Fitting a nanobody to a Bacillales response regulator

This site poses a problem of mixed chemistry. Its strands display acidic side chains beside aromatic and aliphatic ones, with polar loops nearby, so a binder must cover greasy surface while accommodating groups that are costly to strip of water. The target is a response regulator from Bacillales, possibly just one domain of it, and the binder is a nanobody.

Target sequence: MNLTIKSNKLVIIKRDRILFIPLNEIFNFERFNQKTYIQTYNEEIHIRDSLKYLETILPEQFKRTHRSFIINTEHVRELKVLNNNTYEAFLPGDNQALVNRELIKLVL

Starting nanobody: QVQLQESGGGLVMTGGSLRLSCAVSGRTDDLNLYAWFRQAPGKEREFVSGMSWEYEVSYSADSVKDRFTISRDKTKNTVYLQMNSLKPEDTAVYYCAASSSRYYLLMRDERGLDYWGQGTQVTVSS

Predicted complex (target, then binder):
């Protein structure tokens, strides 16, 4: 397991590099096809760790709003209705995030 | 390499219902986005309804929102468009489209969809 939180940073240990990402620079985590995509201020980072595991280590501003998304609620700019069961969350950058209607209070 | 073939179009009376089918074949395991577009005579092709399989979300254009429903049967590798309460302005050629993109917003943009069917005609009469 090569993923920890230390000194307000997400520390990601990869084979040939170690990344230190300030938590306030992370916009969201997206799960797609057995990969987790981390959207940050500077770059998109790929890891294999699950959103379920990430929930156990991330601080409270990060909310699991959908089976495929954890969002940093401090960066949400807008919630817009997508359909009867889902909102789109708008965060900085070219990212996407979904919020189940039943979980909208986690963002408000 | 993915192939899409629409079927189920035809002539229907105003107020009637029709279900379009889109058979999806080829390398389909990586596909995520599925969408229906339509093109009426003299108009540009427009988004009708779409879905992301992996994110379990769907979206329809405001003009058809309460009348049309997109769905997929993974076992049959078939995408459907259920059209209810049809109106003459729904008359168009309907196209099925698909993509492997994870970006679900691209379902609404024909430039974000990589694979297209040949279309099936729907005509709604008075």
């Amino acid at each position: 397991m090569n993923l920890t939180i230390k000194s307000n940073k997400l520390v990601i240990i990869k084979r040939d590099r170690i990344l230190f990402i300030p938590l306030n620079e992370i916009f969201n985590f997206e799960r797609f096809n057995q990969k987790t995509y981390i959207q940050t201020y500077n770059e998109e980072i790929h890891i294999r760790d699950s959103l379920k595991y990430l929930e156990t280590i991330l601080p409270e501003q990060f909310k699991r709003t959908h089976r495929s998304f954890i969002i940093n609620t401090e960066h949400v700019r807008e919630l817009k209705v997508l359909n009867n069961n889902t909102y789109e969350a708008f965060l900085p950058g070219d990212n996407q995030a979904l919020v189940n209607r039943e979980l909208i209070k986690l963002v408000l | 390499q993915v192939q899409l073939q629409e079927s189920g179009g035809g002539l229907v009376m105003t107020g009637g219902s029709l279900r379009l089918s889109c058979a999806v074949s080829g390398r389909t395991d990586d596909l995520n986005l599925y969408a229906w577009f339509r093109q009426a005579p003299g108009k540009e092709r427009e988004f009708v309804s779409g879905m992301s399989w992996e994110y379990e979300v769907s979206y329809s254009a405001d003009s058809v929102k309460d009348r049309f429903t997109i769905s997929r049967d993974k076992t049959k590798n078939t995408v459907y468009l259920q059209m209810n309460s049809l109106k003459p302005e729904d008359t168009a050629v309907y196209y099925c489209a698909a993509s492997s993109s994870r970006y679900y917003l691209l379902m609404r943009d024909e430039r974000g969809l990589d694979y297209w069917g040949q279309g099936t005609q729907v005509t709604v009469s008075s």

All structures and binding changes here are computational predictions, not observations. Numbering runs sequentially along each chain, without an antibody scheme. Every swap is in the nanobody, and each candidate is compared with the parent sequence, meaning the best design so far.

Candidate 1. Y103Q and Y104F alter CDR3. Y103 grazes target E44 and Q96, while Y104 lies against target E88, Q96 and L98 and makes a backbone hydrogen bond to Q96. At first pass, the pair looks binding-neutral in the model, so the parent stays. Q103 finds no lasting partner, and F104 still covers Q96 and L98. Binder R102 gains packing against target E30, but binder R108 loses its salt bridge to E88; these changes may offset each other.

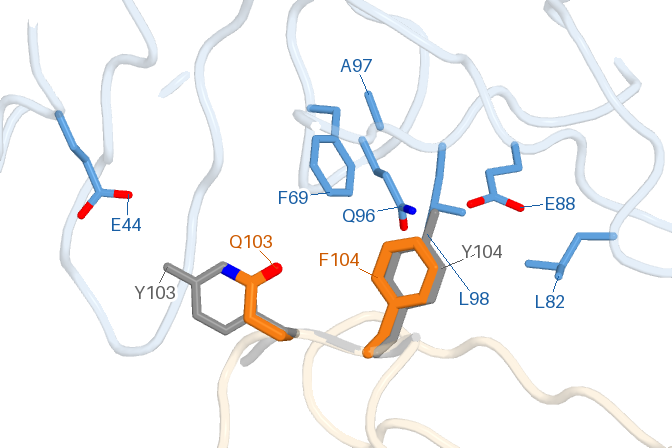
Y103Q and Y104F near target E44, E88, Q96 and L98, with old side chains gray, new ones orange and target residues blue. Dashes in these pictures mark polar contacts in a single prediction; only those that persist from model to model count as bonds in the text.

Candidate 2. V57T and S58Y alter CDR2, where V57 rests against target L82, T86 and L98, and S58 makes a backbone hydrogen bond to target N83. Estimated affinity is higher than the parent's, and both swaps are carried forward. T57 hydrogen-bonds to N83 and T86 while still touching L98, and Y58 adds packing against N83. Either swap, or both, could be responsible.

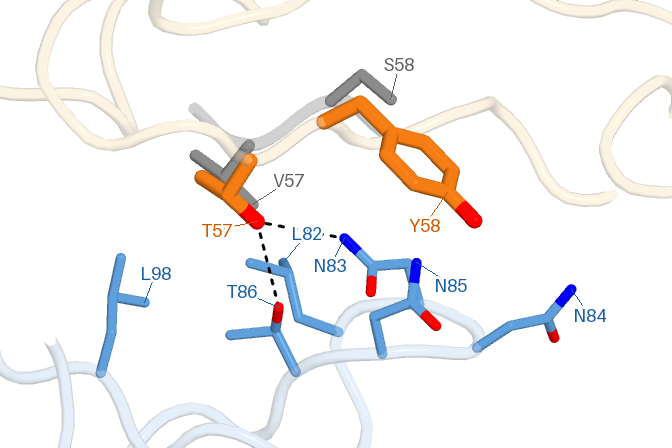
V57T and S58Y beside target L82, N83, T86 and L98.

Candidate 3. Y58S removes the ring lying against target N83, leaving binder T57 in place. The predicted effect is reduced engagement, and Y58 stays. Serine keeps the backbone bond, but the packing disappears, as does T57's hydrogen bond to target T86. Tyrosine therefore seems to contribute in its own right, perhaps by steadying its neighbor.

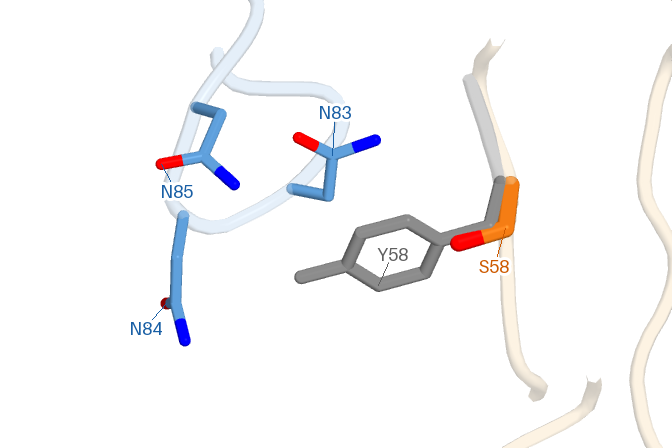
Y58S beside target N83, N84 and N85.

Candidate 4. Y104F is tried alone. In this parent, Y104 hydrogen-bonds to target E88 besides contacting Q96 and L98. The swap essentially leaves predicted binding as it was, and is not kept. Phenylalanine gives up E88 but retains the other contacts, suggesting that the hydroxyl's bond roughly repays the cost of leaving water.

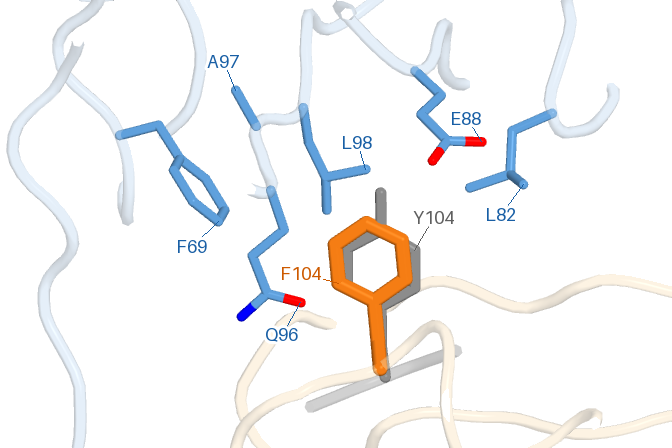
Y104F among target E88, Q96 and L98.

Candidate 5. Y58L puts an aliphatic side chain where the ring meets target N83. The computed outcome is a loss of binding, so the parent stands. The backbone bond survives, but the N83 packing and binder T57's bond to target T86 do not. Hydrophobicity alone apparently cannot replace a flat ring.

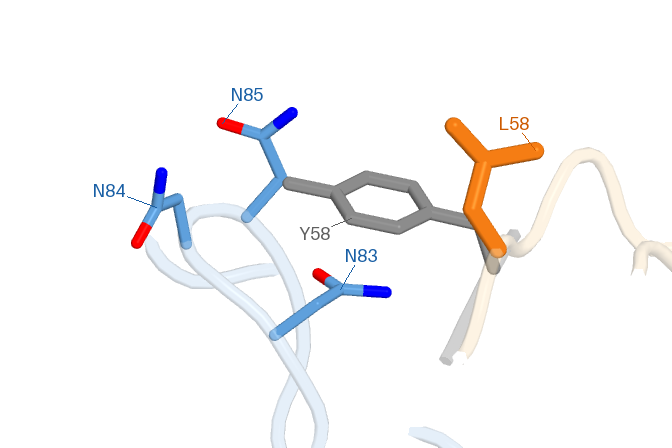
Y58L near target N83, N84 and N85.

Candidate 6. S100N and Y104R change a CDR3 serine that brushes target F32 and the tyrosine spanning target E88, Q96 and L98. The pair seems to hurt predicted binding badly and is dropped. N100 remains peripheral, R104 only skims E88 and Q96, and binder R102 loses its backbone bond to Q96. Losing the ring is a plausible cause, though the swaps are not separated.

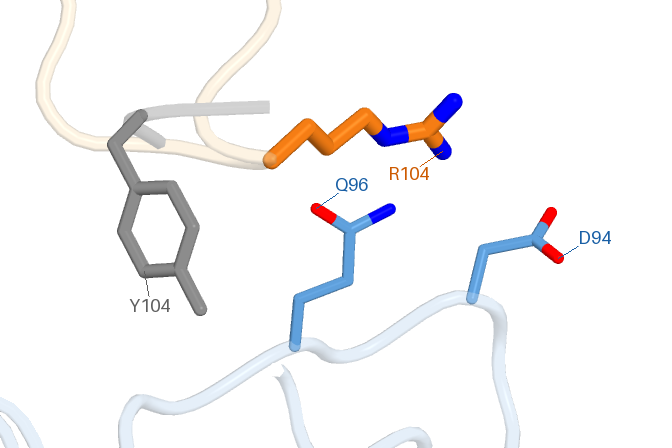
Y104R near target D94 and Q96, with the old binder laid onto the new pose.

Candidate 7. R102L replaces a CDR3 arginine that forms salt bridges with target E30 and E44, lies against F32 and Y37, and makes a backbone bond to Q96. Estimated affinity is far below the parent's, and R102 stays. The model cannot place this variant reliably. Leucine offers hydrocarbon but no charge, presumably leaving the glutamates without their partner.

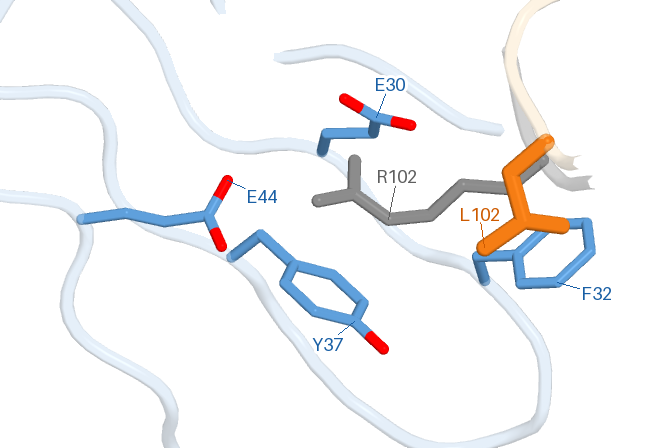
R102L laid onto the earlier design's pose, near target E30, F32, Y37 and E44.

Candidate 8. Y58Q exchanges the ring against target N83 for a flexible amide. Modelled engagement is reduced, and the swap is discarded. As with serine and leucine, the backbone bond remains while the packing and binder T57's bond to target T86 vanish. This shared pattern suggests that the ring supports this stretch of CDR2.

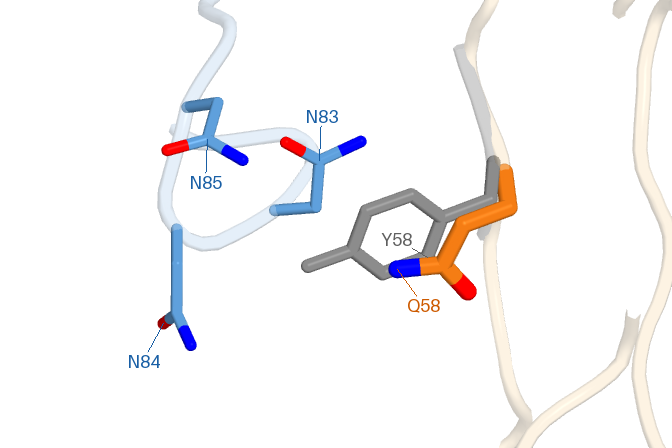
Y58Q alongside target N83, N84 and N85.

Candidate 9. Y55F removes a CDR2 hydroxyl that hydrogen-bonds to target E30. The ring sits among target E30, F32, S68 and F69, with a backbone bond to H66. The swap boosts predicted binding and joins the parent sequence. Only the E30 hydrogen bond disappears, so the contacts do not explain the gain. Possibly burying that hydroxyl costs more than its bond returns.

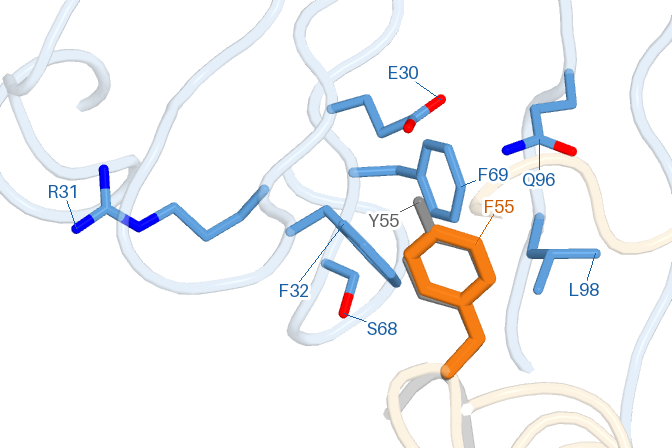
Y55F among target E30, F32, S68 and F69.

Candidate 10. L105R replaces a CDR3 leucine that only grazes target E88 and Q96. The predicted outcome is improved engagement, and R105 is carried forward. Arginine forms a salt bridge with E88 and a hydrogen bond to the backbone of target N95. Its reach and charge probably suit this polar edge better than leucine does.

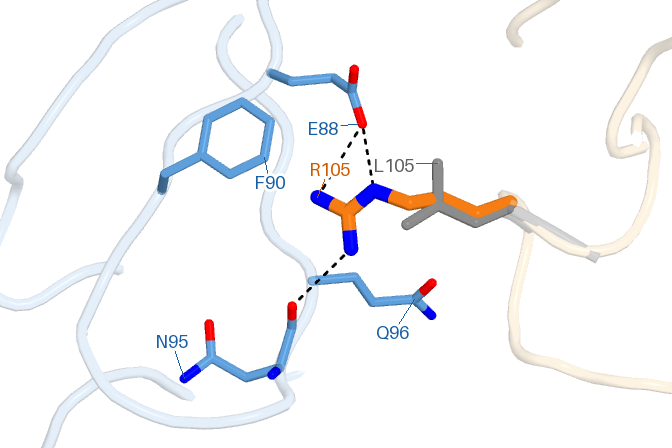
L105R near target E88, F90, N95 and Q96.

Candidate 11. T57S removes a methyl group from the residue that hydrogen-bonds to target N83 and T86 and touches L98. A first look suggests weaker predicted binding, so T57 stays. Serine makes only glancing contacts despite keeping a hydroxyl. Threonine's methyl likely both meets L98 and helps orient the hydroxyl.

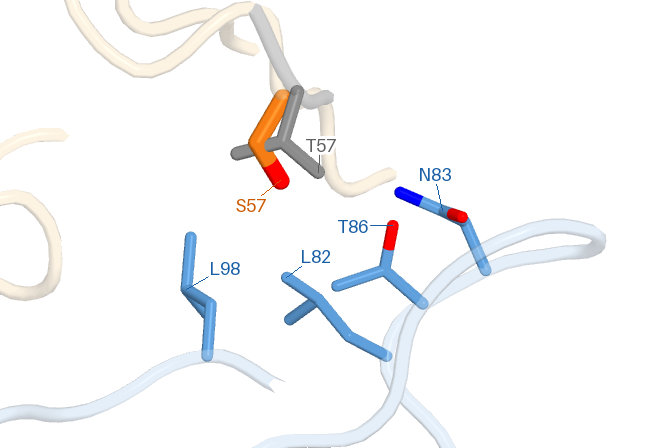
T57S near target L82, N83, T86 and L98.

Candidate 12. F55K and Y58S remove the CDR2 rings that meet target F32 and F69, and target N83, respectively. Estimated affinity is much lower than the parent's, and neither is kept. The pose shifts and neither new residue holds a contact. Binder T57 loses target T86 and L98, and binder Y104 loses its backbone bond to Q96. Y58S was already unfavorable alone, so lysine's share is uncertain.

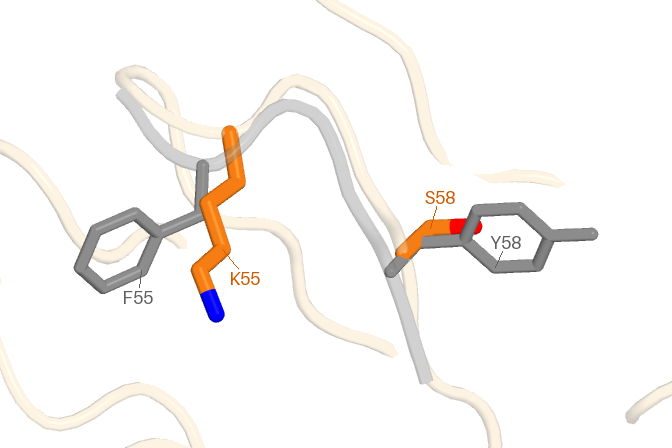
F55K and Y58S, with the old binder laid onto the new pose and no target residues drawn.

Candidate 13. Y59F removes the hydroxyl from a CDR2 ring resting against target L82. The computed effect is reduced engagement, so Y59 stays. Phenylalanine still meets L82, and binder R105 even gains contact with target F90. These contacts leave the loss unexplained.

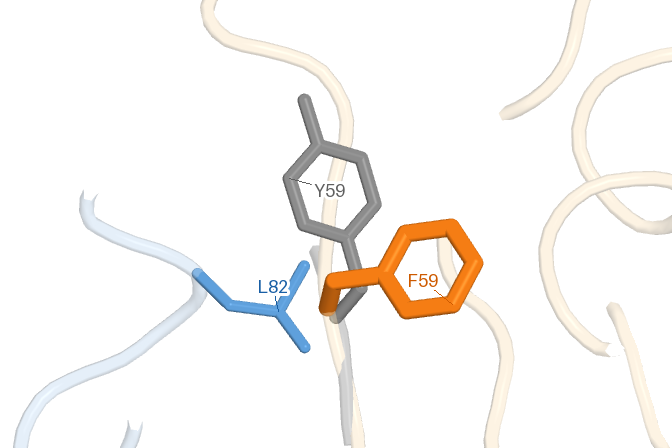
Y59F beside target L82.

Candidate 14. N32A shortens the CDR1 asparagine that lies against target F32. The swap sharply reduces predicted binding and is dropped. No dependable pose emerges. The lost contact alone hardly explains so large an effect; asparagine might also help shape the binder's loops.

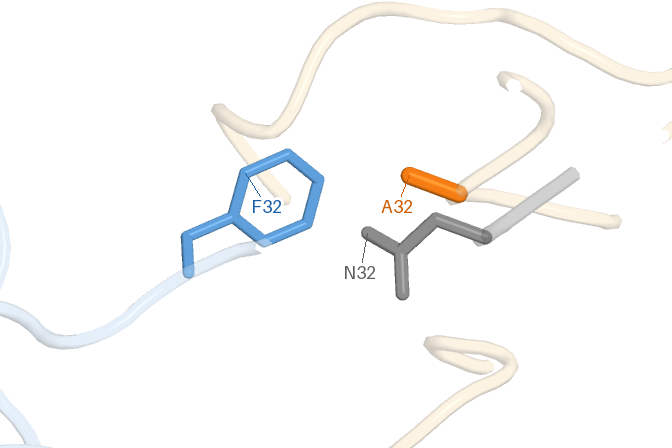
Binder swap N32A beside target F32.

Candidate 15. Y104N puts a small amide in place of the ring covering target E88, Q96 and L98. The modelled outcome is a large loss, and the parent stands. Only this residue's backbone bond to Q96 remains. Binder R105 loses its bonds to target E88 and N95, and binder T57 its bond to T86, suggesting that the ring helps seat the wider interface.

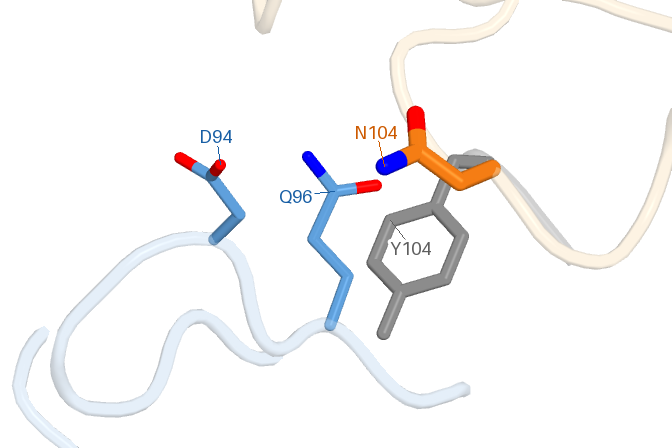
Y104N near target D94 and Q96, with the old binder laid onto the new pose.

Candidate 16. F55N replaces the ring nestled among target E30, F32, S68 and F69. On a quick pass, predicted binding suffers greatly, so F55 stays. Asparagine keeps the backbone bond to H66, hydrogen-bonds to S68 and touches L98, but loses the original packing. A polar bond seems a poor exchange for covering the target's aromatic side chains.

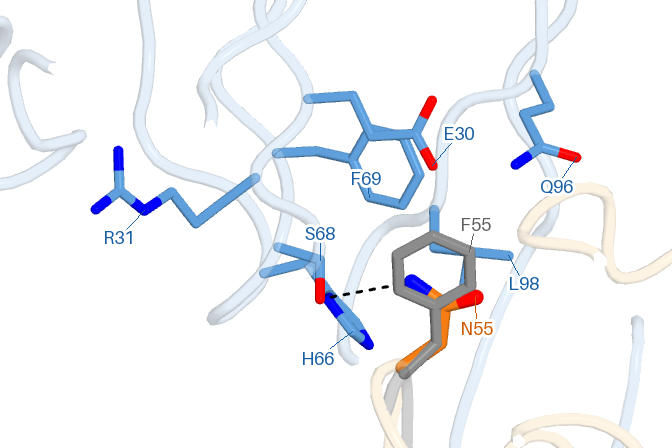
F55N near target E30, H66, S68, F69 and L98.

Candidate 17. Y104F returns, now with binder F55 and R105 present, again removing the hydroxyl bonded to target E88. Estimated affinity is close to the parent's, and tyrosine is retained. Phenylalanine lies against E88, Q96 and L98 and preserves the backbone bond. Again, the ring appears to matter more than its hydroxyl.

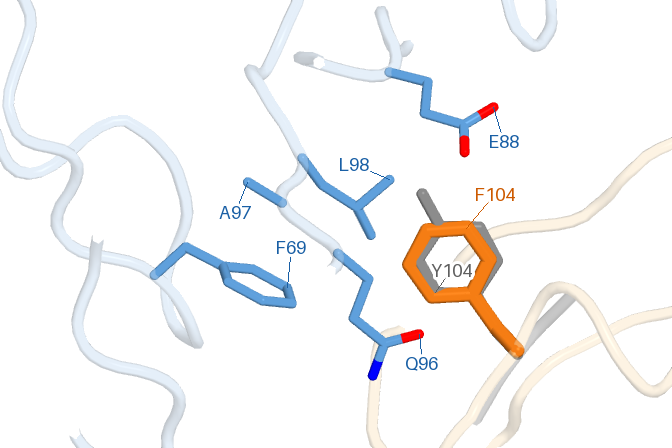
Y104F beside target F69, E88, Q96 and L98.

Candidate 18. R105F replaces the arginine linking target E88 and the N95 backbone. Predicted engagement is greatly reduced, so R105 stays. Phenylalanine settles against target Q96, while binder R102 and Y104 lose their backbone bonds to it and Y104 also loses its packing there. Binder F55 gains contact with target L98. The new ring probably disturbs its neighbors as well as forfeiting the salt bridge.

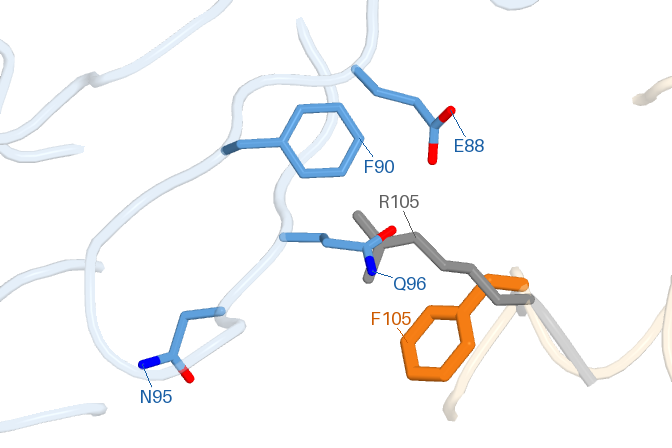
R105F near target E88, F90, N95 and Q96.

Candidate 19. Y104H puts a smaller, more polar ring where tyrosine meets target E88, Q96 and L98. The swap reduces predicted binding and is not adopted. Histidine still touches Q96 and L98 and adds a hydrogen bond to the Q96 backbone, but loses E88. Since phenylalanine is tolerated even without E88 contact, ring size and hydrophobicity are the likelier explanation.

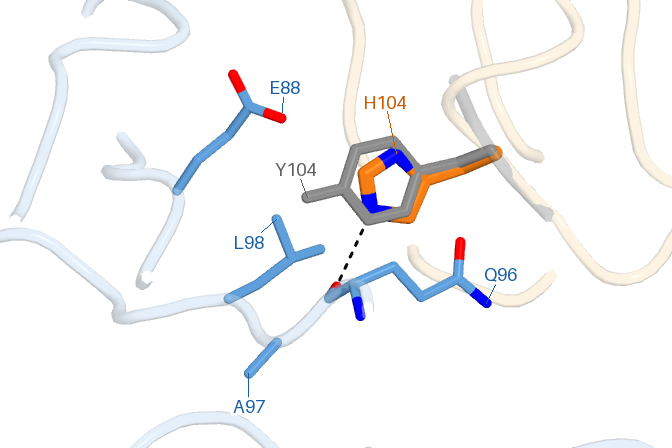
Y104H among target E88, Q96, A97 and L98.

The best design overall is candidate 10, carrying Y55F, V57T, S58Y and L105R. Its modelled interface is confident, and its predicted binding is far better than the starting nanobody's.

Final sequence: QVQLQESGGGLVMTGGSLRLSCAVSGRTDDLNLYAWFRQAPGKEREFVSGMSWEFETYYSADSVKDRFTISRDKTKNTVYLQMNSLKPEDTAVYYCAASSSRYYRLMRDERGLDYWGQGTQVTVSS

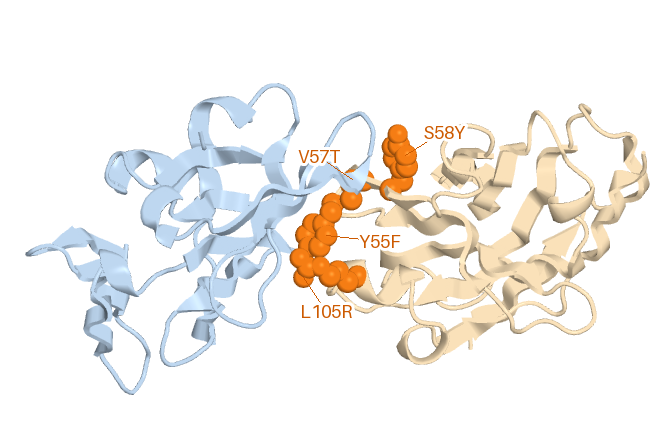
The whole final complex, with the target pale blue, the binder pale orange and side chains that differ from the start as orange spheres.

For this target, the predictions favor aromatic coverage flanked by well-placed positive charges. In CDR2, they favor phenylalanine at 55 against target F32 and F69, threonine at 57 between target N83, T86 and L98, and tyrosines at 58 and 59 against target N83 and L82. In CDR3, they favor arginine at 102 for target E30 and E44, tyrosine or phenylalanine at 104 over target Q96 and L98, and arginine at 105 for target E88. In CDR1, they favor keeping asparagine at 32.

The predictions argue against hydrophobic replacements for those arginines, smaller or more polar substitutes for the rings, and trimming binder N32 or T57. Tyrosine hydroxyls need individual judgment: removing one is predicted to help at 55, change little at 104 and hurt at 59.